Antibody Fv variants against a rhodanese domain-containing protein

The target is a rhodanese domain-containing protein from Bacillales: MKTIKPVELSNRLQKNEEVFILDVRAEEKYNHYHIKEQYIHSVNIEKTHIFDENDMESISSLPKDKEIIITCTTGNSARKCAEILAEKEFNVTLLEGGITAWKDYKATK

The starting Fv, with its heavy (HC) and light (LC) chains each numbered sequentially: VH: QVQLVQSGAEVKKPGASVKVSCKASGYTFTKYQMHWVRQAPGQGLEWMGYIYARLDSIKYNEKFKGKATMTSDTSASTAYMELSSLRSDDTAVYYCARRGSSGNNYFAYWGQGTTVTVSS VL: DIVMTQSPSTLSASVGDRVTITCKASQSISKYLAWYQQKPGKAPKLLISDASTLQSGVPSRFSGSGSGTEFTLTISSLQPDDFATYFCQQPYRSNVTFGQGTKLEIK

The structures are computed, and each shift in binding reflects how a prediction model rates that variant's interface, not a measurement.

The first candidate combines HC R99→N and HC G103→E, and it is predicted to bind worse than the start. In CDR-H3, HC R99 forms salt bridges with target E53 and E87, while the HC G103 backbone hydrogen bonds to target K88. The variant cannot be placed reliably, so its contacts are unknown, but removing a positive charge and adding a negative one probably suits this acidic surface poorly.

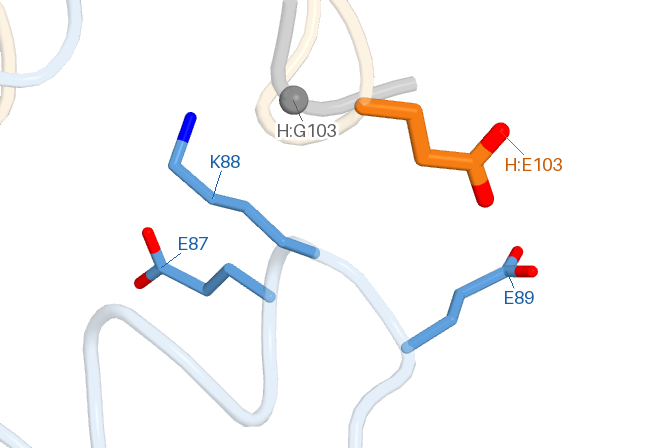
HC G103→E near target E87, K88 and E89, with the old side chain gray, the new one orange and target residues blue. Throughout, dashed lines are the polar contacts of just the one model drawn; the text follows the consensus of the predictions, so the two can differ.

With HC R54→S and LC S94→F, predicted affinity stays about level. HC R54 in CDR-H2 pairs with target E83 and E87, whereas the serine makes no lasting contact. LC position 94 only grazes target N54 with either residue. Those salt bridges may be dispensable, though the Fv also sits differently, which clouds the comparison. The start remains the best design so far.

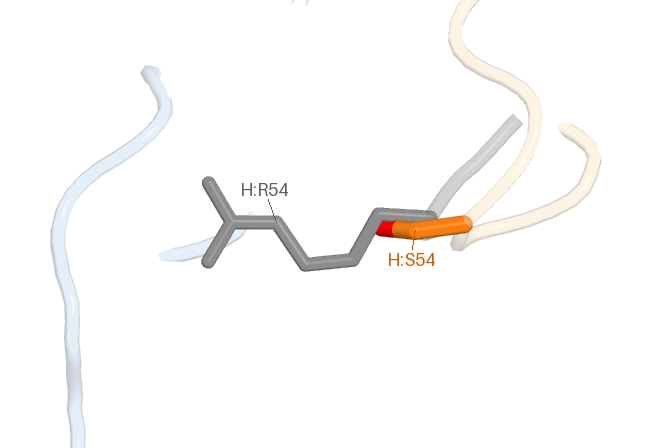
HC R54→S, with the old binder laid onto the new pose and no target residue near enough to draw.

Next come HC N105→D, LC P91→R and LC R93→S, and predicted affinity rises sharply. In CDR-L3, LC P91 hardly reaches the target, but the arginine hydrogen bonds to the target E53 backbone and rests against N54, despite the like charge of target K88 nearby. The other changes give up contacts: HC position 105 loses its hydrogen bonds to target E53 and N54, and LC position 93 its salt bridge to target E57. Meanwhile HC N104 moves from target M56 to K88. LC R91 is a plausible source of the gain, but this candidate does not isolate it. All three changes carry forward.

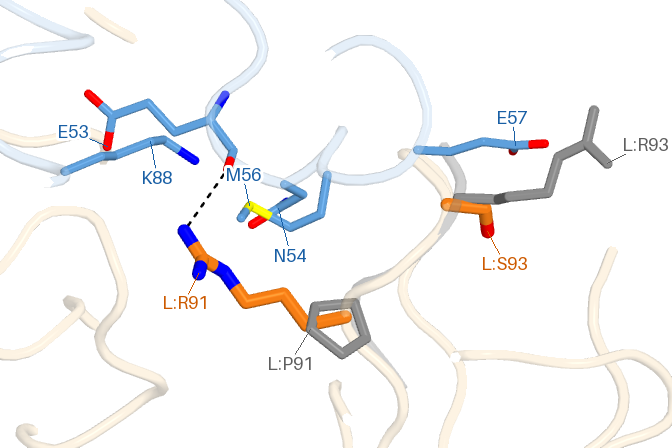
LC P91→R and LC R93→S with target E53, N54, M56, E57 and K88.

Adding HC H35→S and HC D105→F is predicted to boost binding. HC D105 has no stable partner, while the phenylalanine lies against target E53, E87 and K88. Glutamate and lysine have hydrocarbon stems that a ring can cover, and removing an acid from this region may help too. HC position 35 loses only a faint touch on target N54, and elsewhere HC R54 lets go of target E87. Both changes enter the best design so far.

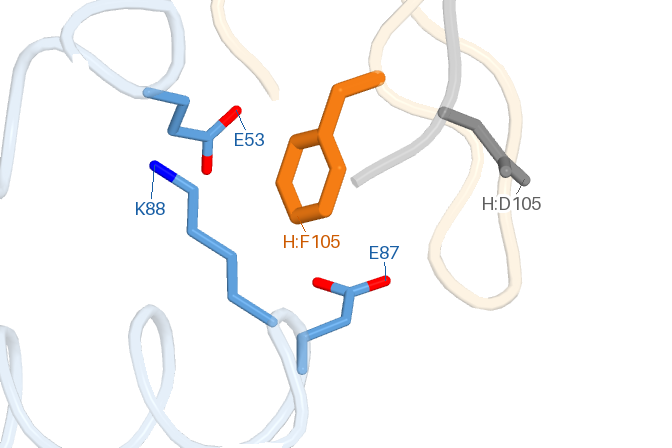
HC D105→F with target E53, E87 and K88.

When HC Q33→R is paired with HC S102→N, predicted affinity falls. Like the glutamine, the CDR-H1 arginine hydrogen bonds to the target F51 backbone and touches E53, and it adds a salt bridge to that glutamate. HC position 102 stays marginal. However, HC Y50 loses its packing against target D52, and HC Y52 its hold on target E53. The new charge pair may not repay the disturbance to these neighbors.

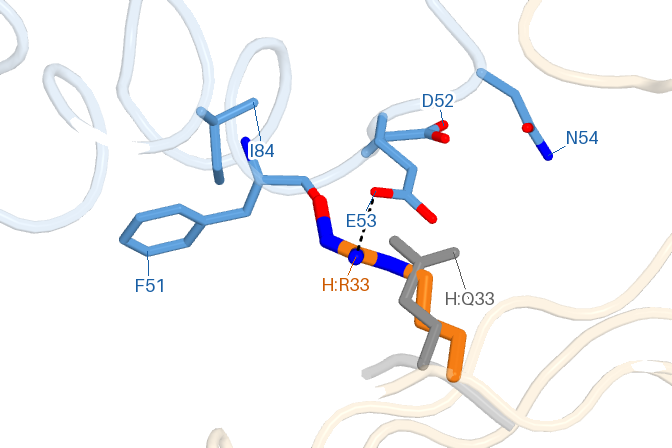
HC Q33→R with target F51, D52, E53, N54 and I84.

The candidate with LC Y32→W and LC Y92→A is predicted to bind worse. Tryptophan in CDR-L1 meets target M56 as the tyrosine does. LC A92 keeps the backbone hydrogen bonds to target M56 and E57 but has no ring to lay against them. That lost packing is a likely cost, although the tryptophan could contribute.

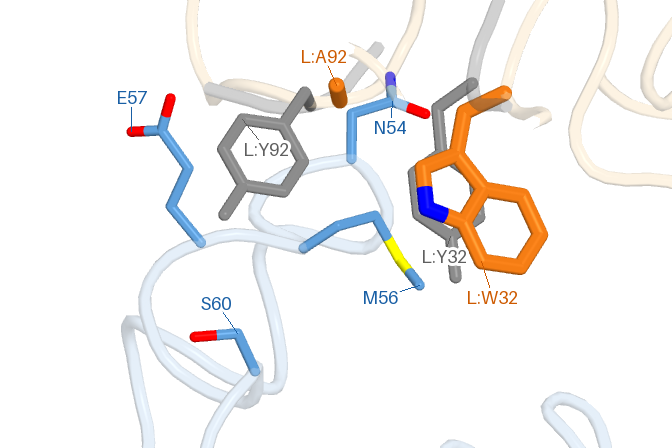
LC Y92→A and LC Y32→W with target N54, M56, E57 and S60.

Together, HC F105→R, LC R91→I and LC S93→H are predicted to diminish binding greatly. HC position 105 leaves target E53, E87 and K88 for N54 and M56. LC I91 still touches target N54, but its side chain cannot make the arginine's hydrogen bonds, and LC H93 is as peripheral as the serine. With both CDR3 loops losing their earlier contacts, the cost cannot be assigned to one change.

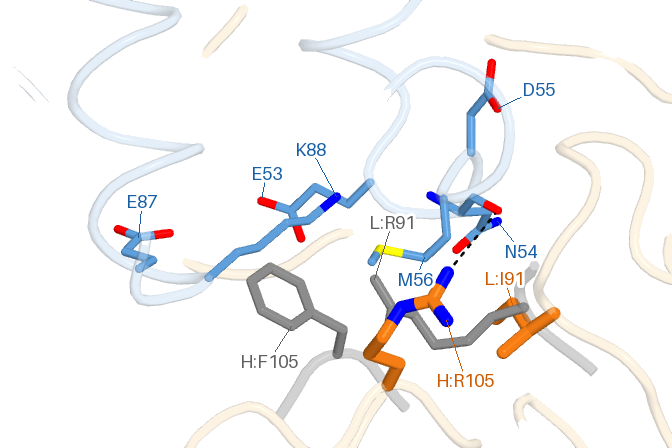
HC F105→R and LC R91→I with target E53, N54, D55, M56, E87 and K88.

With LC S93→R alone, predicted affinity rises. The serine only brushes target N54 and E57, whereas the long, positive arginine forms a salt bridge with E57. This restores the starting residue, suggesting that the earlier triple change gains in spite of its serine. The best design so far now includes LC R93.

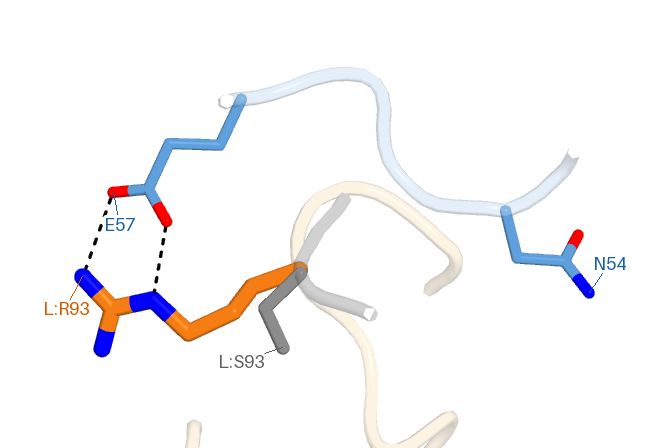
LC S93→R with target N54 and E57.

HC S35→H leaves predicted affinity essentially unchanged. The serine has no regular contact, and the histidine just skims target N54. Since this reversal matters so little, the earlier paired gain most likely comes from HC D105→F. HC S35 stays.

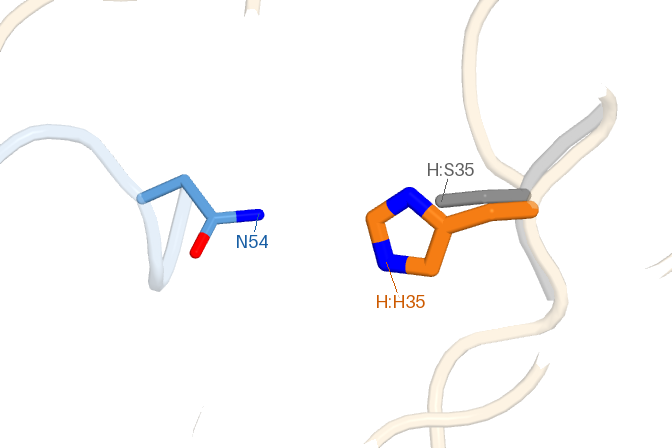
HC S35→H with target N54.

For HC R54→Y with LC R91→H, predicted affinity falls steeply. The changes remove the arginine that pairs with target E83 and the one that hydrogen bonds to target E53 and N54. No dependable arrangement emerges to show the new contacts. Because an earlier candidate tolerates losing HC R54, suspicion leans toward the shorter, mostly neutral LC H91, though the tyrosine is not cleared.

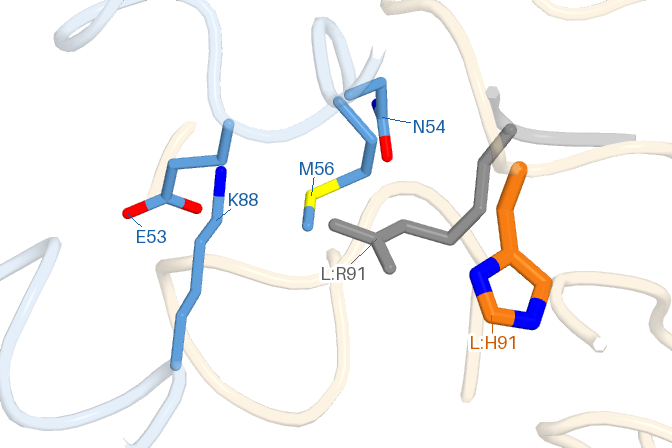
LC R91→H laid onto the earlier design's pose, with target E53, N54, M56 and K88.

A candidate carrying HC L55→V, HC R99→Y and LC Y32→H is predicted to bind far worse. HC V55 still sits against target F51 and K80, and LC H32 against target M56. The clearest difference is at HC position 99, where tyrosine trades the salt bridges to target E53 and E87 for a hydrogen bond and packing with N54. LC R91 also loses its hydrogen bond to target N54. A neutral ring seems a poor substitute for that charge.

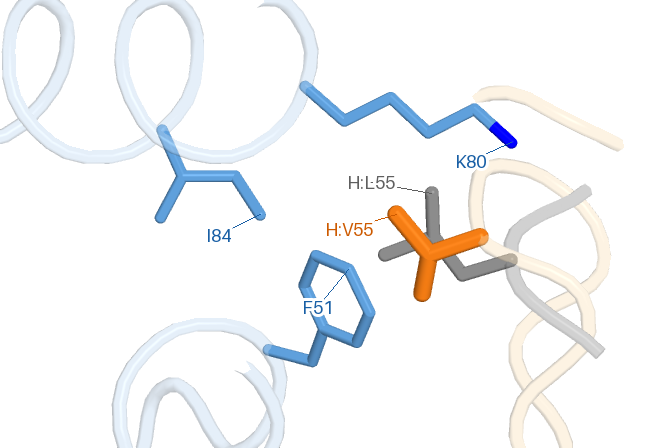
HC L55→V with target F51, K80 and I84.

Changing a stretch of CDR-L3 with LC R91→K, LC Y92→P and LC R93→F is predicted to diminish binding severely. The original residues hold target E53, N54, M56 and E57, and the variant's placement is too uncertain to read. Chemically, lysine offers less scope for hydrogen bonding than arginine, proline lacks a backbone NH, and phenylalanine cannot form a salt bridge. Any of these could matter.

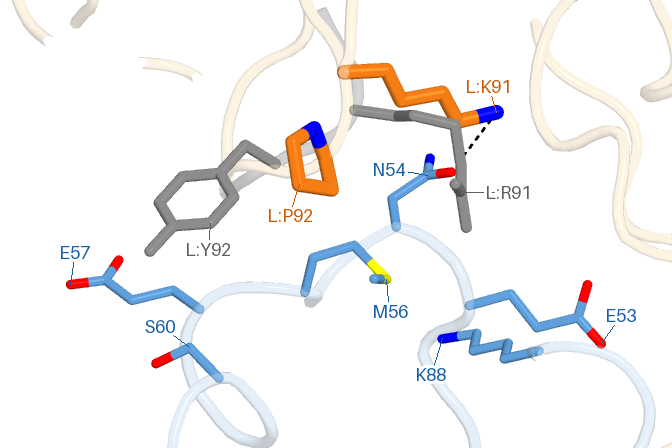
LC Y92→P and LC R91→K with target E53, N54, M56, E57, S60 and K88.

HC R99→G on its own makes predicted affinity fall sharply. Glycine leaves nothing to pair with target E53 and E87. In addition, HC G103 and HC F105 lose contact with target E87, and LC R91 loses its hydrogen bond to target N54. New CDR-H2 contacts do not compensate. This isolates the importance of HC R99, which appears both to match the target's charge and to support its neighbors.

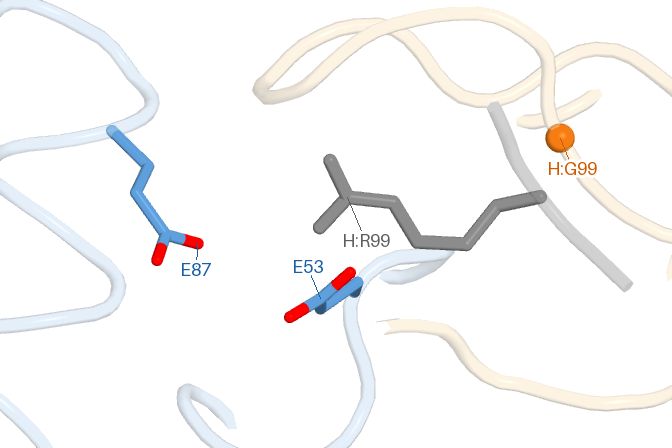
HC R99→G with target E53 and E87.

With LC R91→Y and LC S94→T, the Fv is predicted to bind much worse. The tyrosine loses the arginine's hydrogen bonds and scarcely meets target N54 and M56. The threonine keeps the serine's hydrogen bond to target D52, adding packing there and a backbone hydrogen bond with N54, while several HC contacts rearrange. The loss of LC R91 probably outweighs whatever the threonine offers.

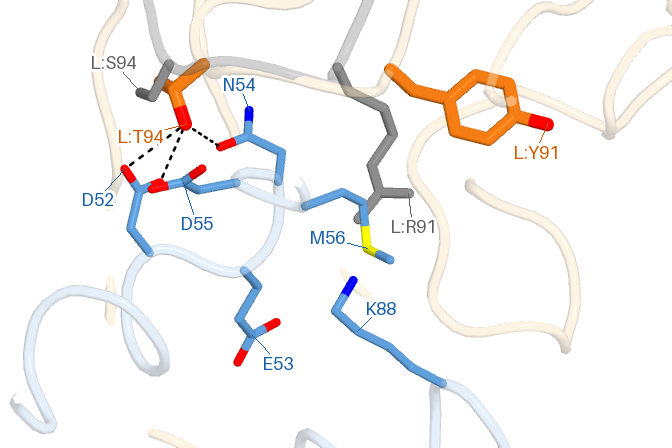
LC R91→Y and LC S94→T with target D52, E53, N54, D55, M56 and K88.

The combination of HC Y52→W, HC G103→L and HC F105→L brings a large fall in predicted affinity. HC W52 exchanges a hydrogen bond to target E53 for packing against E53 and I84. HC L103 lies against target K88 and E89, without the glycine's backbone hydrogen bond to E87. HC L105 retains target K88 but not E53 or E87. Hydrophobic contact elsewhere apparently cannot replace the original hold on these glutamates.

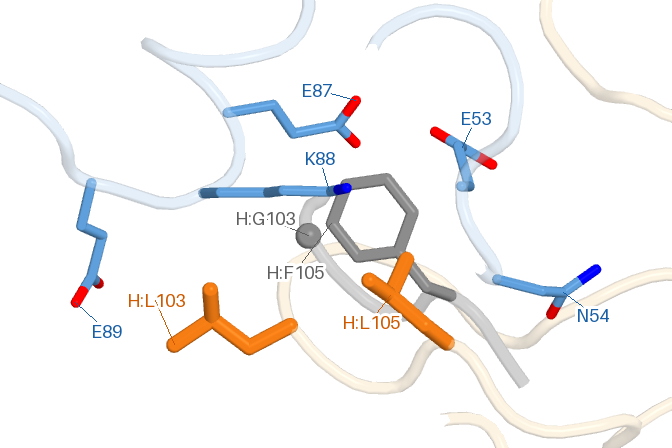
HC F105→L and HC G103→L with target E53, N54, E87, K88 and E89.

LC N95→P is predicted to make no real difference to binding. Neither residue engages the target consistently, which may explain the tolerance. HC K59 picks up packing against target D52 without evident benefit, and the best design so far keeps LC N95.

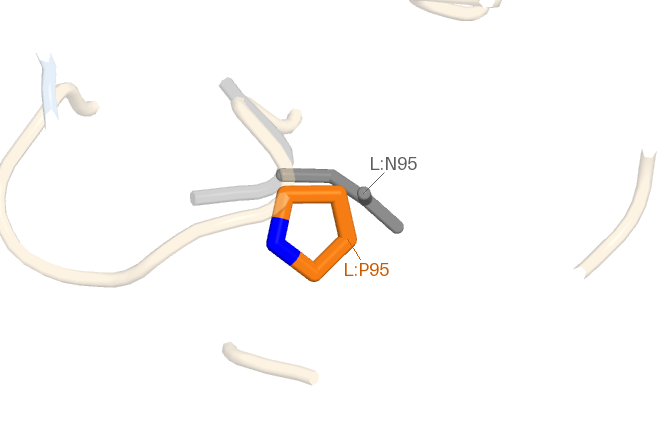
LC N95→P, with no target residue close enough to draw.

Pairing HC F105→L with LC V96→L is predicted to diminish binding substantially. LC position 96 contacts target N54 either way. HC L105 again reaches only target K88, where the ring also covers E53 and E87, and LC R91 again loses its hydrogen bond to target N54. The repeated pattern suggests that the broad ring matters, although this leucine is never tested alone.

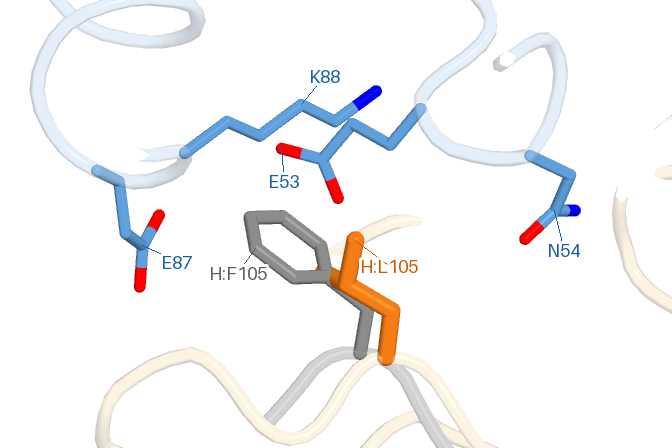
HC F105→L with target E53, N54, E87 and K88.

The overall best design is the candidate made by LC S93→R. It differs from the start by HC H35→S, HC N105→F and LC P91→R, has a confidently modelled interface, and is predicted to bind far better.

Its sequence is: VH: QVQLVQSGAEVKKPGASVKVSCKASGYTFTKYQMSWVRQAPGQGLEWMGYIYARLDSIKYNEKFKGKATMTSDTSASTAYMELSSLRSDDTAVYYCARRGSSGNFYFAYWGQGTTVTVSS VL: DIVMTQSPSTLSASVGDRVTITCKASQSISKYLAWYQQKPGKAPKLLISDASTLQSGVPSRFSGSGSGTEFTLTISSLQPDDFATYFCQQRYRSNVTFGQGTKLEIK

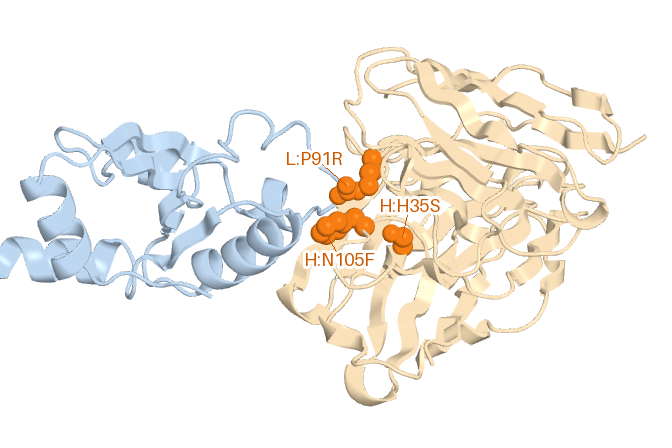
The whole final complex, with the target pale blue, the binder pale orange and side chains that differ from the start as orange spheres.

For this target, the predictions favor well-placed arginines facing its acidic loop from D52 to E57 and the neighboring helix. HC R99 bridges target E53 and E87, and LC R93 pairs with target E57, each supported by a single change. LC R91 hydrogen bonds to the target E53 backbone and N54, and every candidate replacing it is predicted to bind far worse, though always with other changes present.

They also favor aromatic packing beside those charges: phenylalanine at HC position 105 over target E53, E87 and K88, and probably tyrosine at LC position 92 against target M56 and E57. Around this core, the preferred design keeps the hydrogen bonds of HC Q33, HC Y52 and the HC G103 backbone. HC position 35 and LC position 95 tolerate the alternatives tried.

The predictions argue against neutral residues at HC position 99 and, less directly, against leucine or arginine at HC position 105 and proline at LC position 92. Extra positive charge is not favored everywhere either: the HC R33 candidate gains a salt bridge but loses neighboring contacts, and its predicted affinity falls.